Interviewer: The target is a (2Fe-2S) ferredoxin from Terriglobus: MAVPERQILVCINERDPSASRPSCRNEGSKKLKDELKDLVKDAGLKGRVRVLETSCMDQCEHAAVCVVYPDNVWYSFVKAKDAEEIVQEHLLNNRPVEHLLHDNPANLAHAERRAEKRN

The starting antibody Fv, numbered sequentially along each chain, is: VH: EVQLVESGGDLVKPGGSLKLSCAASGFTFSSFWMSWVRQTPDKRLEWVATIVRLGSRKYYPDTVKGRFTISRDNAKNTLYLQMSSLKSEDTAMYYCTREGDSRDENADFIVYWGQGTSVTVSS VL: NIMMTQSPSSLAVSAGEKVTMNCKSSQSVFDSDYGKYSLAWYQQKPGQSPKLLIYWASTRESGVPDRFTGSGSGTDFTLTISSVQTEDLAVYYCHQALDDKRRTFGGGTKLEIK

Predicted complex (target, then binder):
Amino acid sequence: MAVPERQILVCINERDPSASRPSCRNEGSKKLKDELKDLVKDAGLKGRVRVLETSCMDQCEHAAVCVVYPDNVWYSFVKAKDAEEIVQEHLLNNRPVEHLLHDNPANLAHAERRAEKRN
Amino acid sequence: EVQLVESGGDLVKPGGSLKLSCAASGFTFSSFWMSWVRQTPDKRLEWVATIVRLGSRKYYPDTVKGRFTISRDNAKNTLYLQMSSLKSEDTAMYYCTREGDSRDENADFIVYWGQGTSVTVSS
Amino acid sequence: NIMMTQSPSSLAVSAGEKVTMNCKSSQSVFDSDYGKYSLAWYQQKPGQSPKLLIYWASTRESGVPDRFTGSGSGTDFTLTISSVQTEDLAVYYCHQALDDKRRTFGGGTKLEIK
Repeated sequence: MAVPERQILVCINERDPSASRPSCRNEGSKKLKDELKDLVKDAGLKGRVRVLETSCMDQCEHAAVCVVYPDNVWYSFVKAKDAEEIVQEHLLNNRPVEHLLHDNPANLAHAERRAEKRN
Repeated sequence: EVQLVESGGDLVKPGGSLKLSCAASGFTFSSFWMSWVRQTPDKRLEWVATIVRLGSRKYYPDTVKGRFTISRDNAKNTLYLQMSSLKSEDTAMYYCTREGDSRDENADFIVYWGQGTSVTVSS
Repeated sequence: NIMMTQSPSSLAVSAGEKVTMNCKSSQSVFDSDYGKYSLAWYQQKPGQSPKLLIYWASTRESGVPDRFTGSGSGTDFTLTISSVQTEDLAVYYCHQALDDKRRTFGGGTKLEIK
């Protein structure tokens, strides 16, 4: 019973579709989680990498959000179609996917625009 | 601006082969799933192939599975469709397509279509 | 596979009239992750490639005039043109995008202007 080397945590929190604040489930995070799980298996990472669901991680303006531990790498605006890059570049080859990074300036700007729309 | 330019359409005999190309520009090609959609002479639209960003997965309807192969060269910004064992039913205009930007609400819907390349399969 | 059936296959109206066309799917196209119906409408004018009009059943694509309205739920969807213009002469297609791996289109509705 070895612990995994890495965990990717995918927020699946769901808000009412009429809510002004976004939620990860309503941005496709369940599909993202399912695709990551399939791709991790296909890449031979079973037992080394675990794909986990979480409740809200308080980054809703960045939805959908996932984070890789122990690396502490946060990804923003993630769709199921991003999963291939995350697995191939980051989980297999230790290269974080730059355009998905939470602190990428374009992602920060986009999240700020979402927050302004809410207000 | 996003541009998709198909080429390689031709007249071929049943059982023949043909390779279509789509030159992409105006966007980061490697960041998008790409698809081929065809329009038959009776104007029906039919999805024929999809390829993921790195090419690790490819999807086809049963009508073309085993006969068509989608591929991509991300260094050349080019999408391909290799067609073999062609049938008269494969006669169509073939469109290269891309979905909306990943941050837009239309991200999961086809937004960009090339002008198409014509394939005729006839004796 | 989710089959998409459109009706009518064609219609002709005068400019300024209201037009309604229908799309029925063989099973629900509701996307439980997004909480919306994964249904789009495309317009194809003569000699042109298709153009996205409506996505998520009722959201207009940028640049699409307000006279185009998408509605419906479950398996039954409608495209309405409130006051048809001469440039609206086209074939209109519905399309389900629920399954990225098995996308299907309706057979089209041809709109002619008298």

Designer: Every structure and binding outcome here is predicted, not measured.

Interviewer: What does light-chain D33Y do in CDR-L1?

Designer: The aspartate forms a salt bridge with target R25, lies against G28, K30 and K31, and hydrogen-bonds to both lysines' backbones. The tyrosine design scores above the start and becomes the current lead. Its ring rests on target K30, K31 and D34, with a hydrogen bond to D34. Salt bridges shift elsewhere too, but covering this helix probably outweighs the lost R25 pairing.

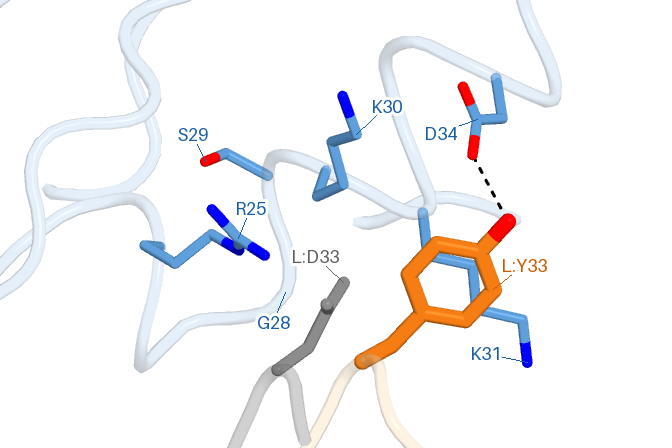
Light-chain D33Y near target R25, K30, K31 and D34, with the old side chain gray, the new one orange and target residues blue. These views use one predicted model apiece and draw its polar contacts as dashes; a bond that most other predictions lack is treated as absent in the text.

Interviewer: What about heavy-chain R57W with light-chain Y33G?

Designer: The CDR-H2 arginine pairs with target E35 and D42 and touches L39, while the tyrosine covers K30, K31 and D34. This design scores far below the current lead, and its placement on the target is uncertain. Losing either the charge or the ring could be responsible.

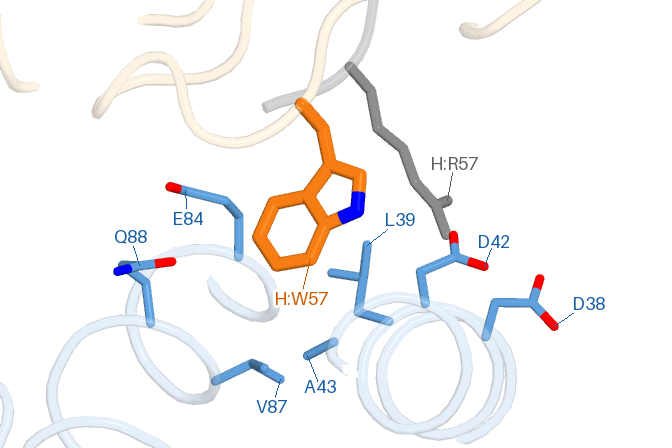
Heavy-chain R57W with target D38, L39, D42 and E84.

Interviewer: And heavy-chain L54V?

Designer: This CDR-H2 leucine leans on target E84, E85 and Q88, and its backbone hydrogen-bonds to E84. The mutation is expected to reduce affinity. Valine keeps only the E84 contacts, apparently being too short for the rest, and neighboring heavy-chain R53 loses hold of target K81.

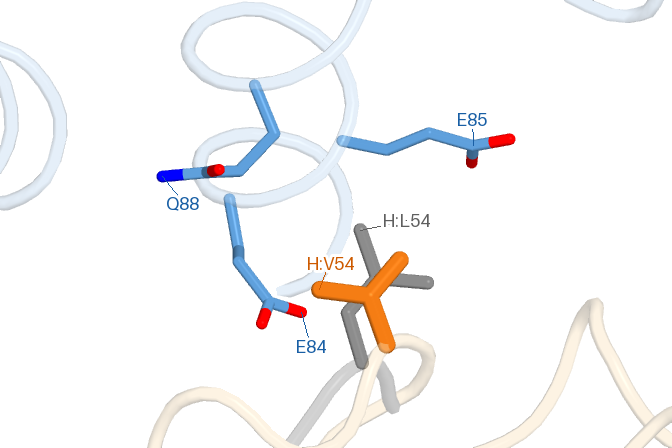
Heavy-chain L54V beside target E84, E85 and Q88.

Interviewer: How do light-chain Y33L and Y34P fare together?

Designer: Y33 sits on target K30, K31 and D34, and Y34 on G28 and K31. The design is far inferior by the score. Leucine reaches only target G28, and proline makes no lasting contact. Removing both rings probably undoes this patch, though proline may also distort the loop.

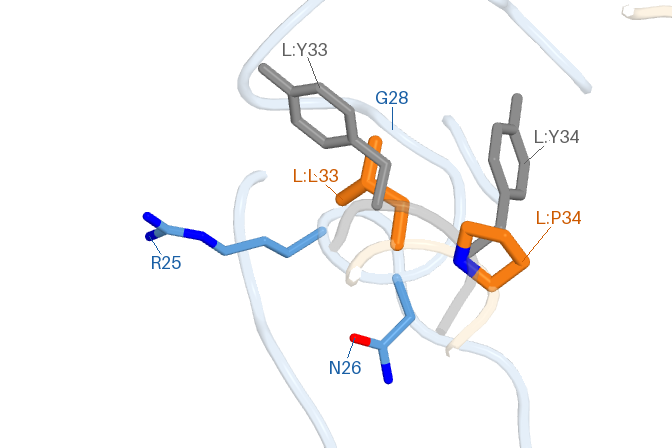
Light-chain Y33L and Y34P near target R25, N26 and G28, with the old binder overlaid on the new pose.

Interviewer: What happens with heavy-chain W33Y plus R53K?

Designer: The CDR-H1 tryptophan rests on target K81. The CDR-H2 arginine forms salt bridges with target D82 and E85 and hydrogen bonds with K81 and E84. This design is superior by the score and becomes the current lead. Tyrosine still touches K81, while lysine keeps both salt bridges, gives up the K81 hydrogen bond and settles against E85. The fit may be better, but neither mutation can be credited separately.

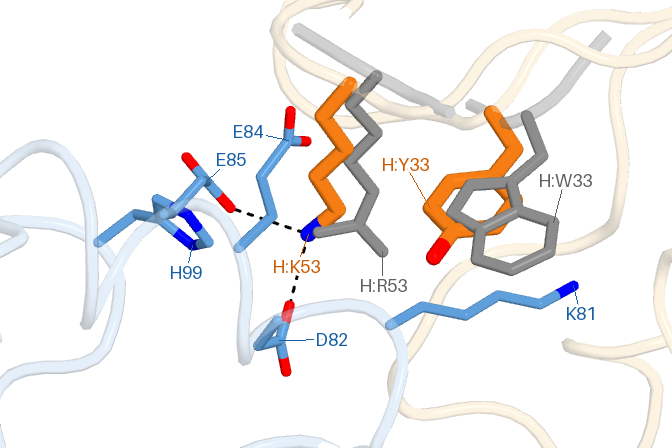
Heavy-chain W33Y and R53K around target K81, D82, E84 and E85.

Interviewer: What about heavy-chain S102Y, in CDR-H3?

Designer: The serine only grazes target K79. With tyrosine, the design scores below the current lead. The ring lies against target H99 and hydrogen-bonds to it, so the contacts don't explain the loss.

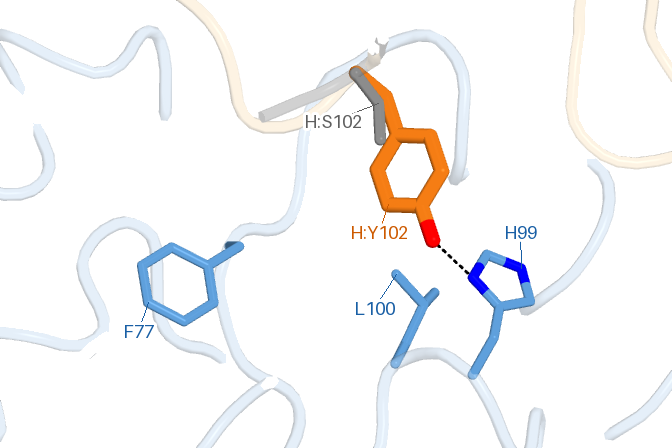
Heavy-chain S102Y near target F77, H99 and L100.

Interviewer: Suppose light-chain Y33D restores the original aspartate?

Designer: It replaces the ring on target K30, K31 and D34, and is expected to reduce affinity. The salt bridge to target R25 returns, as does one between light-chain D31 and target K31, but the K30 and D34 contacts go. That again suggests tyrosine's coverage is worth more here than charge pairing.

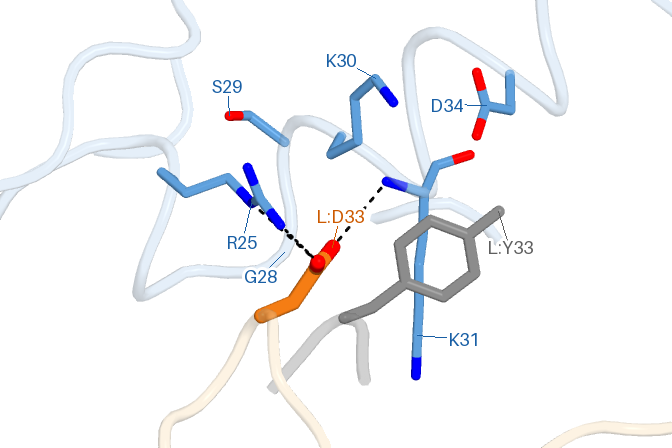
Light-chain Y33D with target R25, K30, K31 and D34.

Interviewer: And heavy-chain K53Y with light-chain L98N?

Designer: The lysine bridges target D82 and E85, while the CDR-L3 leucine has no consistent target contact. The pair scores far below the current lead. Tyrosine touches target K81 and hydrogen-bonds to D82, but both salt bridges vanish, and the asparagine finds no steady partner. The lost charge is the likelier cause, though L98N isn't tested alone.

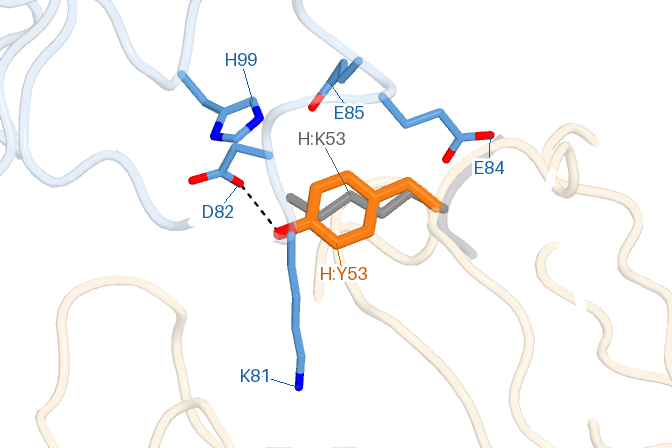
Heavy-chain K53Y among target K81, D82, E84 and E85.

Interviewer: What if heavy-chain K53H accompanies light-chain Y33D?

Designer: These replace the lysine pairing with target D82 and E85 and the tyrosine on K30, K31 and D34. By the score, the design is far inferior, and no reliable binding pose emerges. Y33D alone costs less, so the shorter, mostly neutral histidine probably adds to the damage.

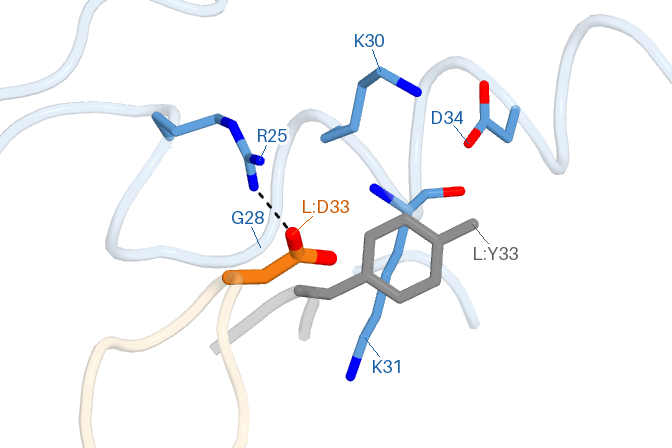
Light-chain Y33D near target R25, G28, K30, K31 and D34.

Interviewer: What does heavy-chain K53F do by itself?

Designer: Besides its two salt bridges, the lysine touches target K81 and makes a backbone hydrogen bond to E84. The mutation is expected to reduce affinity sharply. Phenylalanine lies against K81 and D82 but keeps none of those polar links. Like the tyrosine and histidine designs, this suggests the acidic patch needs a positive partner.

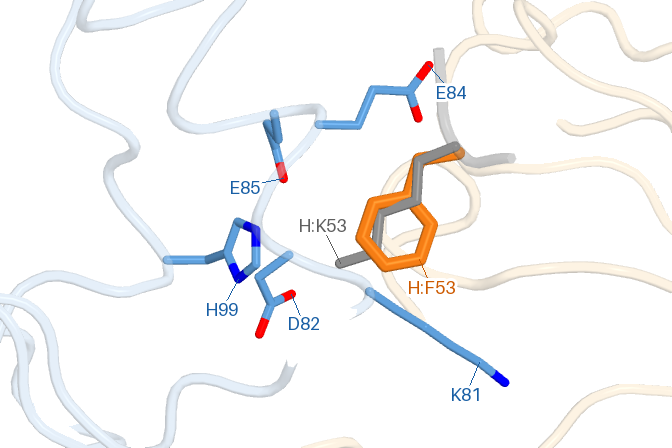
Heavy-chain K53F beside target K81, D82, E84 and E85.

Interviewer: How about heavy-chain V52S?

Designer: This CDR-H2 valine sits against target E84. The change is expected to enhance affinity, and the design becomes the current lead. Serine hydrogen-bonds to E84, and a hydroxyl plausibly suits that carboxylate better than a nonpolar side chain does.

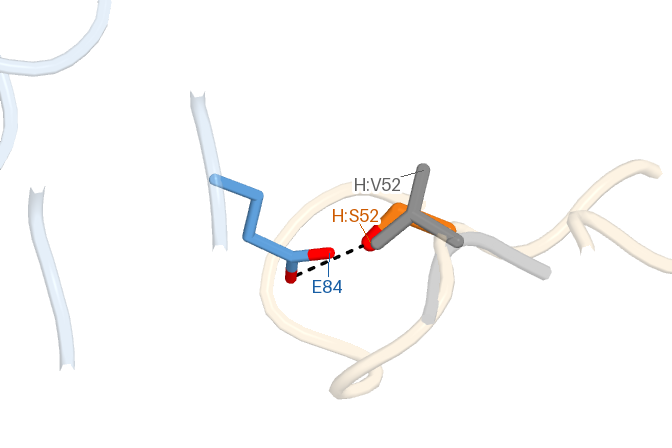
Heavy-chain V52S next to target E84.

Interviewer: What comes of heavy-chain Y33E with L54V?

Designer: The tyrosine rests on target K81, and the leucine spans E84, E85 and Q88. Together the mutations score far below the current lead. Glutamate gains a salt bridge to K81, but valine misses E85, and heavy-chain K53 and S56 lose some packing. L54V already hurts an earlier lead. The glutamate may add a cost by crowding negative charge near heavy-chain E99 and D108, which already pair with K81.

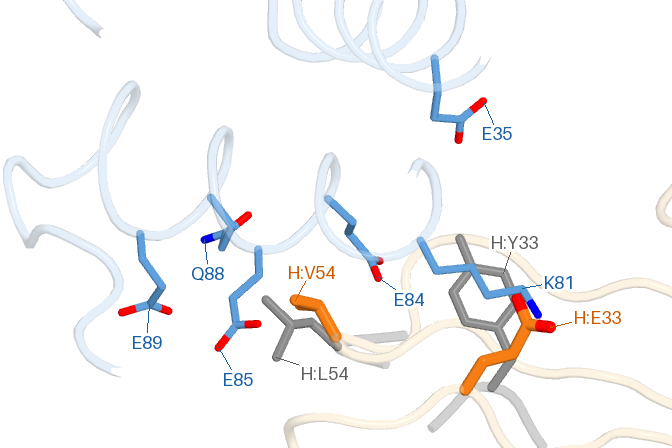
Heavy-chain Y33E and L54V with target K81, E84, E85 and Q88.

Interviewer: And heavy-chain R103L?

Designer: This CDR-H3 arginine lies against target F77 and H110 and hydrogen-bonds to N107. The design scores about level with the current lead, which stays. Leucine keeps both ring contacts without the hydrogen bond, so that bond and the charge seem dispensable.

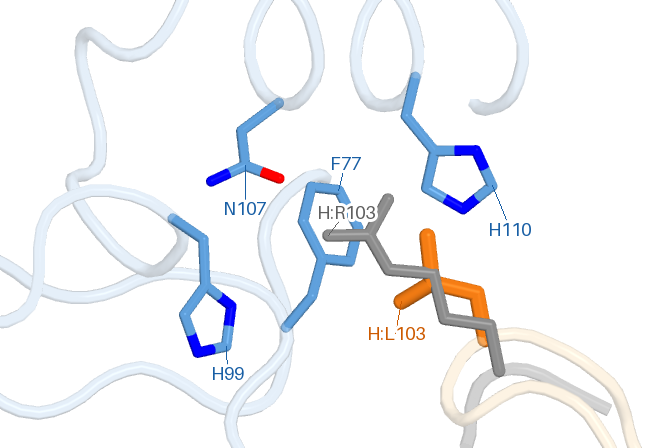
Heavy-chain R103L near target F77, N107 and H110.

Interviewer: What about heavy-chain L54H?

Designer: Leucine covers target E84, E85 and Q88. The histidine design is inferior by the score. It keeps those contacts and adds target E89, so lost contact isn't the explanation. Leucine's shape and nonpolar surface may simply fit these side chains' carbon stems better.

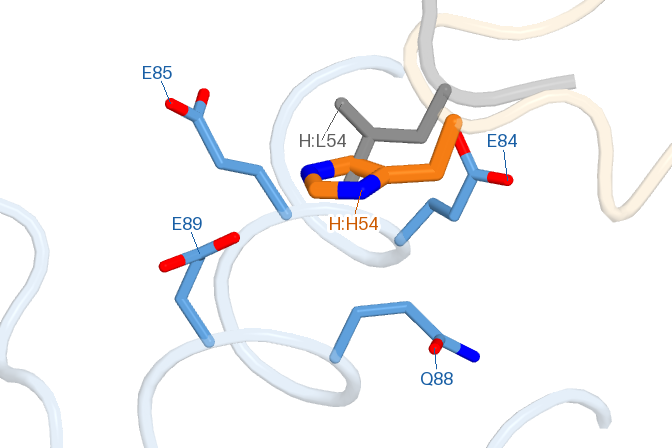
Heavy-chain L54H against target E84, E85, Q88 and E89.

Interviewer: And heavy-chain S102Q?

Designer: The serine just brushes target K79. Predicted affinity is essentially unchanged, so the current lead stands. Glutamine skims target K79, K81 and D82, probably too lightly to matter.

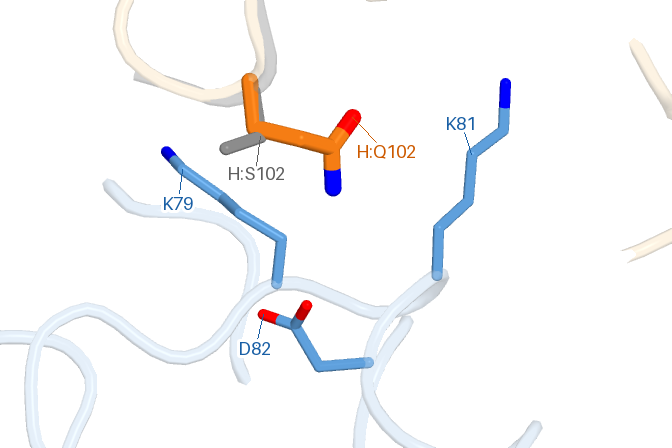
Heavy-chain S102Q near target K79, K81 and D82.

Interviewer: Which design comes out best overall?

Designer: The one carrying light-chain D33Y and heavy-chain W33Y, V52S and R53K. It scores far above the start, with a confidently predicted interface: VH: EVQLVESGGDLVKPGGSLKLSCAASGFTFSSFYMSWVRQTPDKRLEWVATISKLGSRKYYPDTVKGRFTISRDNAKNTLYLQMSSLKSEDTAMYYCTREGDSRDENADFIVYWGQGTSVTVSS VL: NIMMTQSPSSLAVSAGEKVTMNCKSSQSVFDSYYGKYSLAWYQQKPGQSPKLLIYWASTRESGVPDRFTGSGSGTDFTLTISSVQTEDLAVYYCHQALDDKRRTFGGGTKLEIK

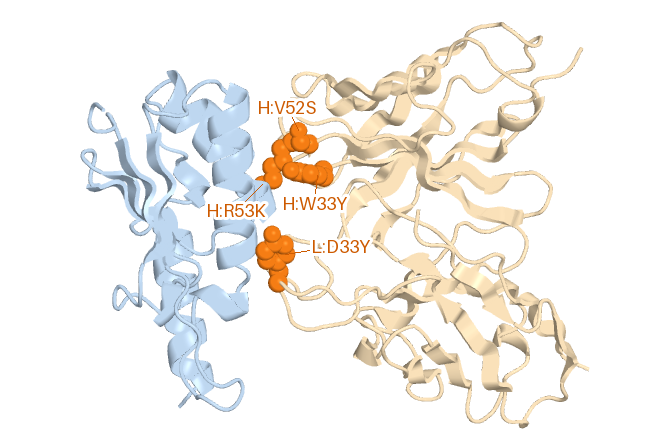
The whole final complex, with the target pale blue, the binder pale orange and side chains that differ from the start as orange spheres.

Interviewer: So what does this target want from a binder?

Designer: The predictions favor a CDR-H2 matched to the acidic helix. That means a positive side chain at heavy-chain 53 for target D82 and E85, leucine at 54 across E84, E85 and Q88, and serines at 52 and 56 joining the loop's backbone in hydrogen-bonding to E84. Heavy-chain R57 pairs with target E35 and D42, though its contribution is never isolated.

Target K81 is met by an aromatic ring at heavy-chain 33 and the acids E99 and D108. On the K30 to D34 stretch, the predictions prefer tyrosine at light-chain 33, with Y34 alongside on target G28. Heavy-chain 103 accepts arginine or leucine against target F77 and H110.

They disfavor uncharged rings at heavy-chain 53, valine or histidine at 54, tyrosine at 102, and giving up the light-chain 33 tyrosine. An extra contact or salt bridge does not by itself improve predicted affinity.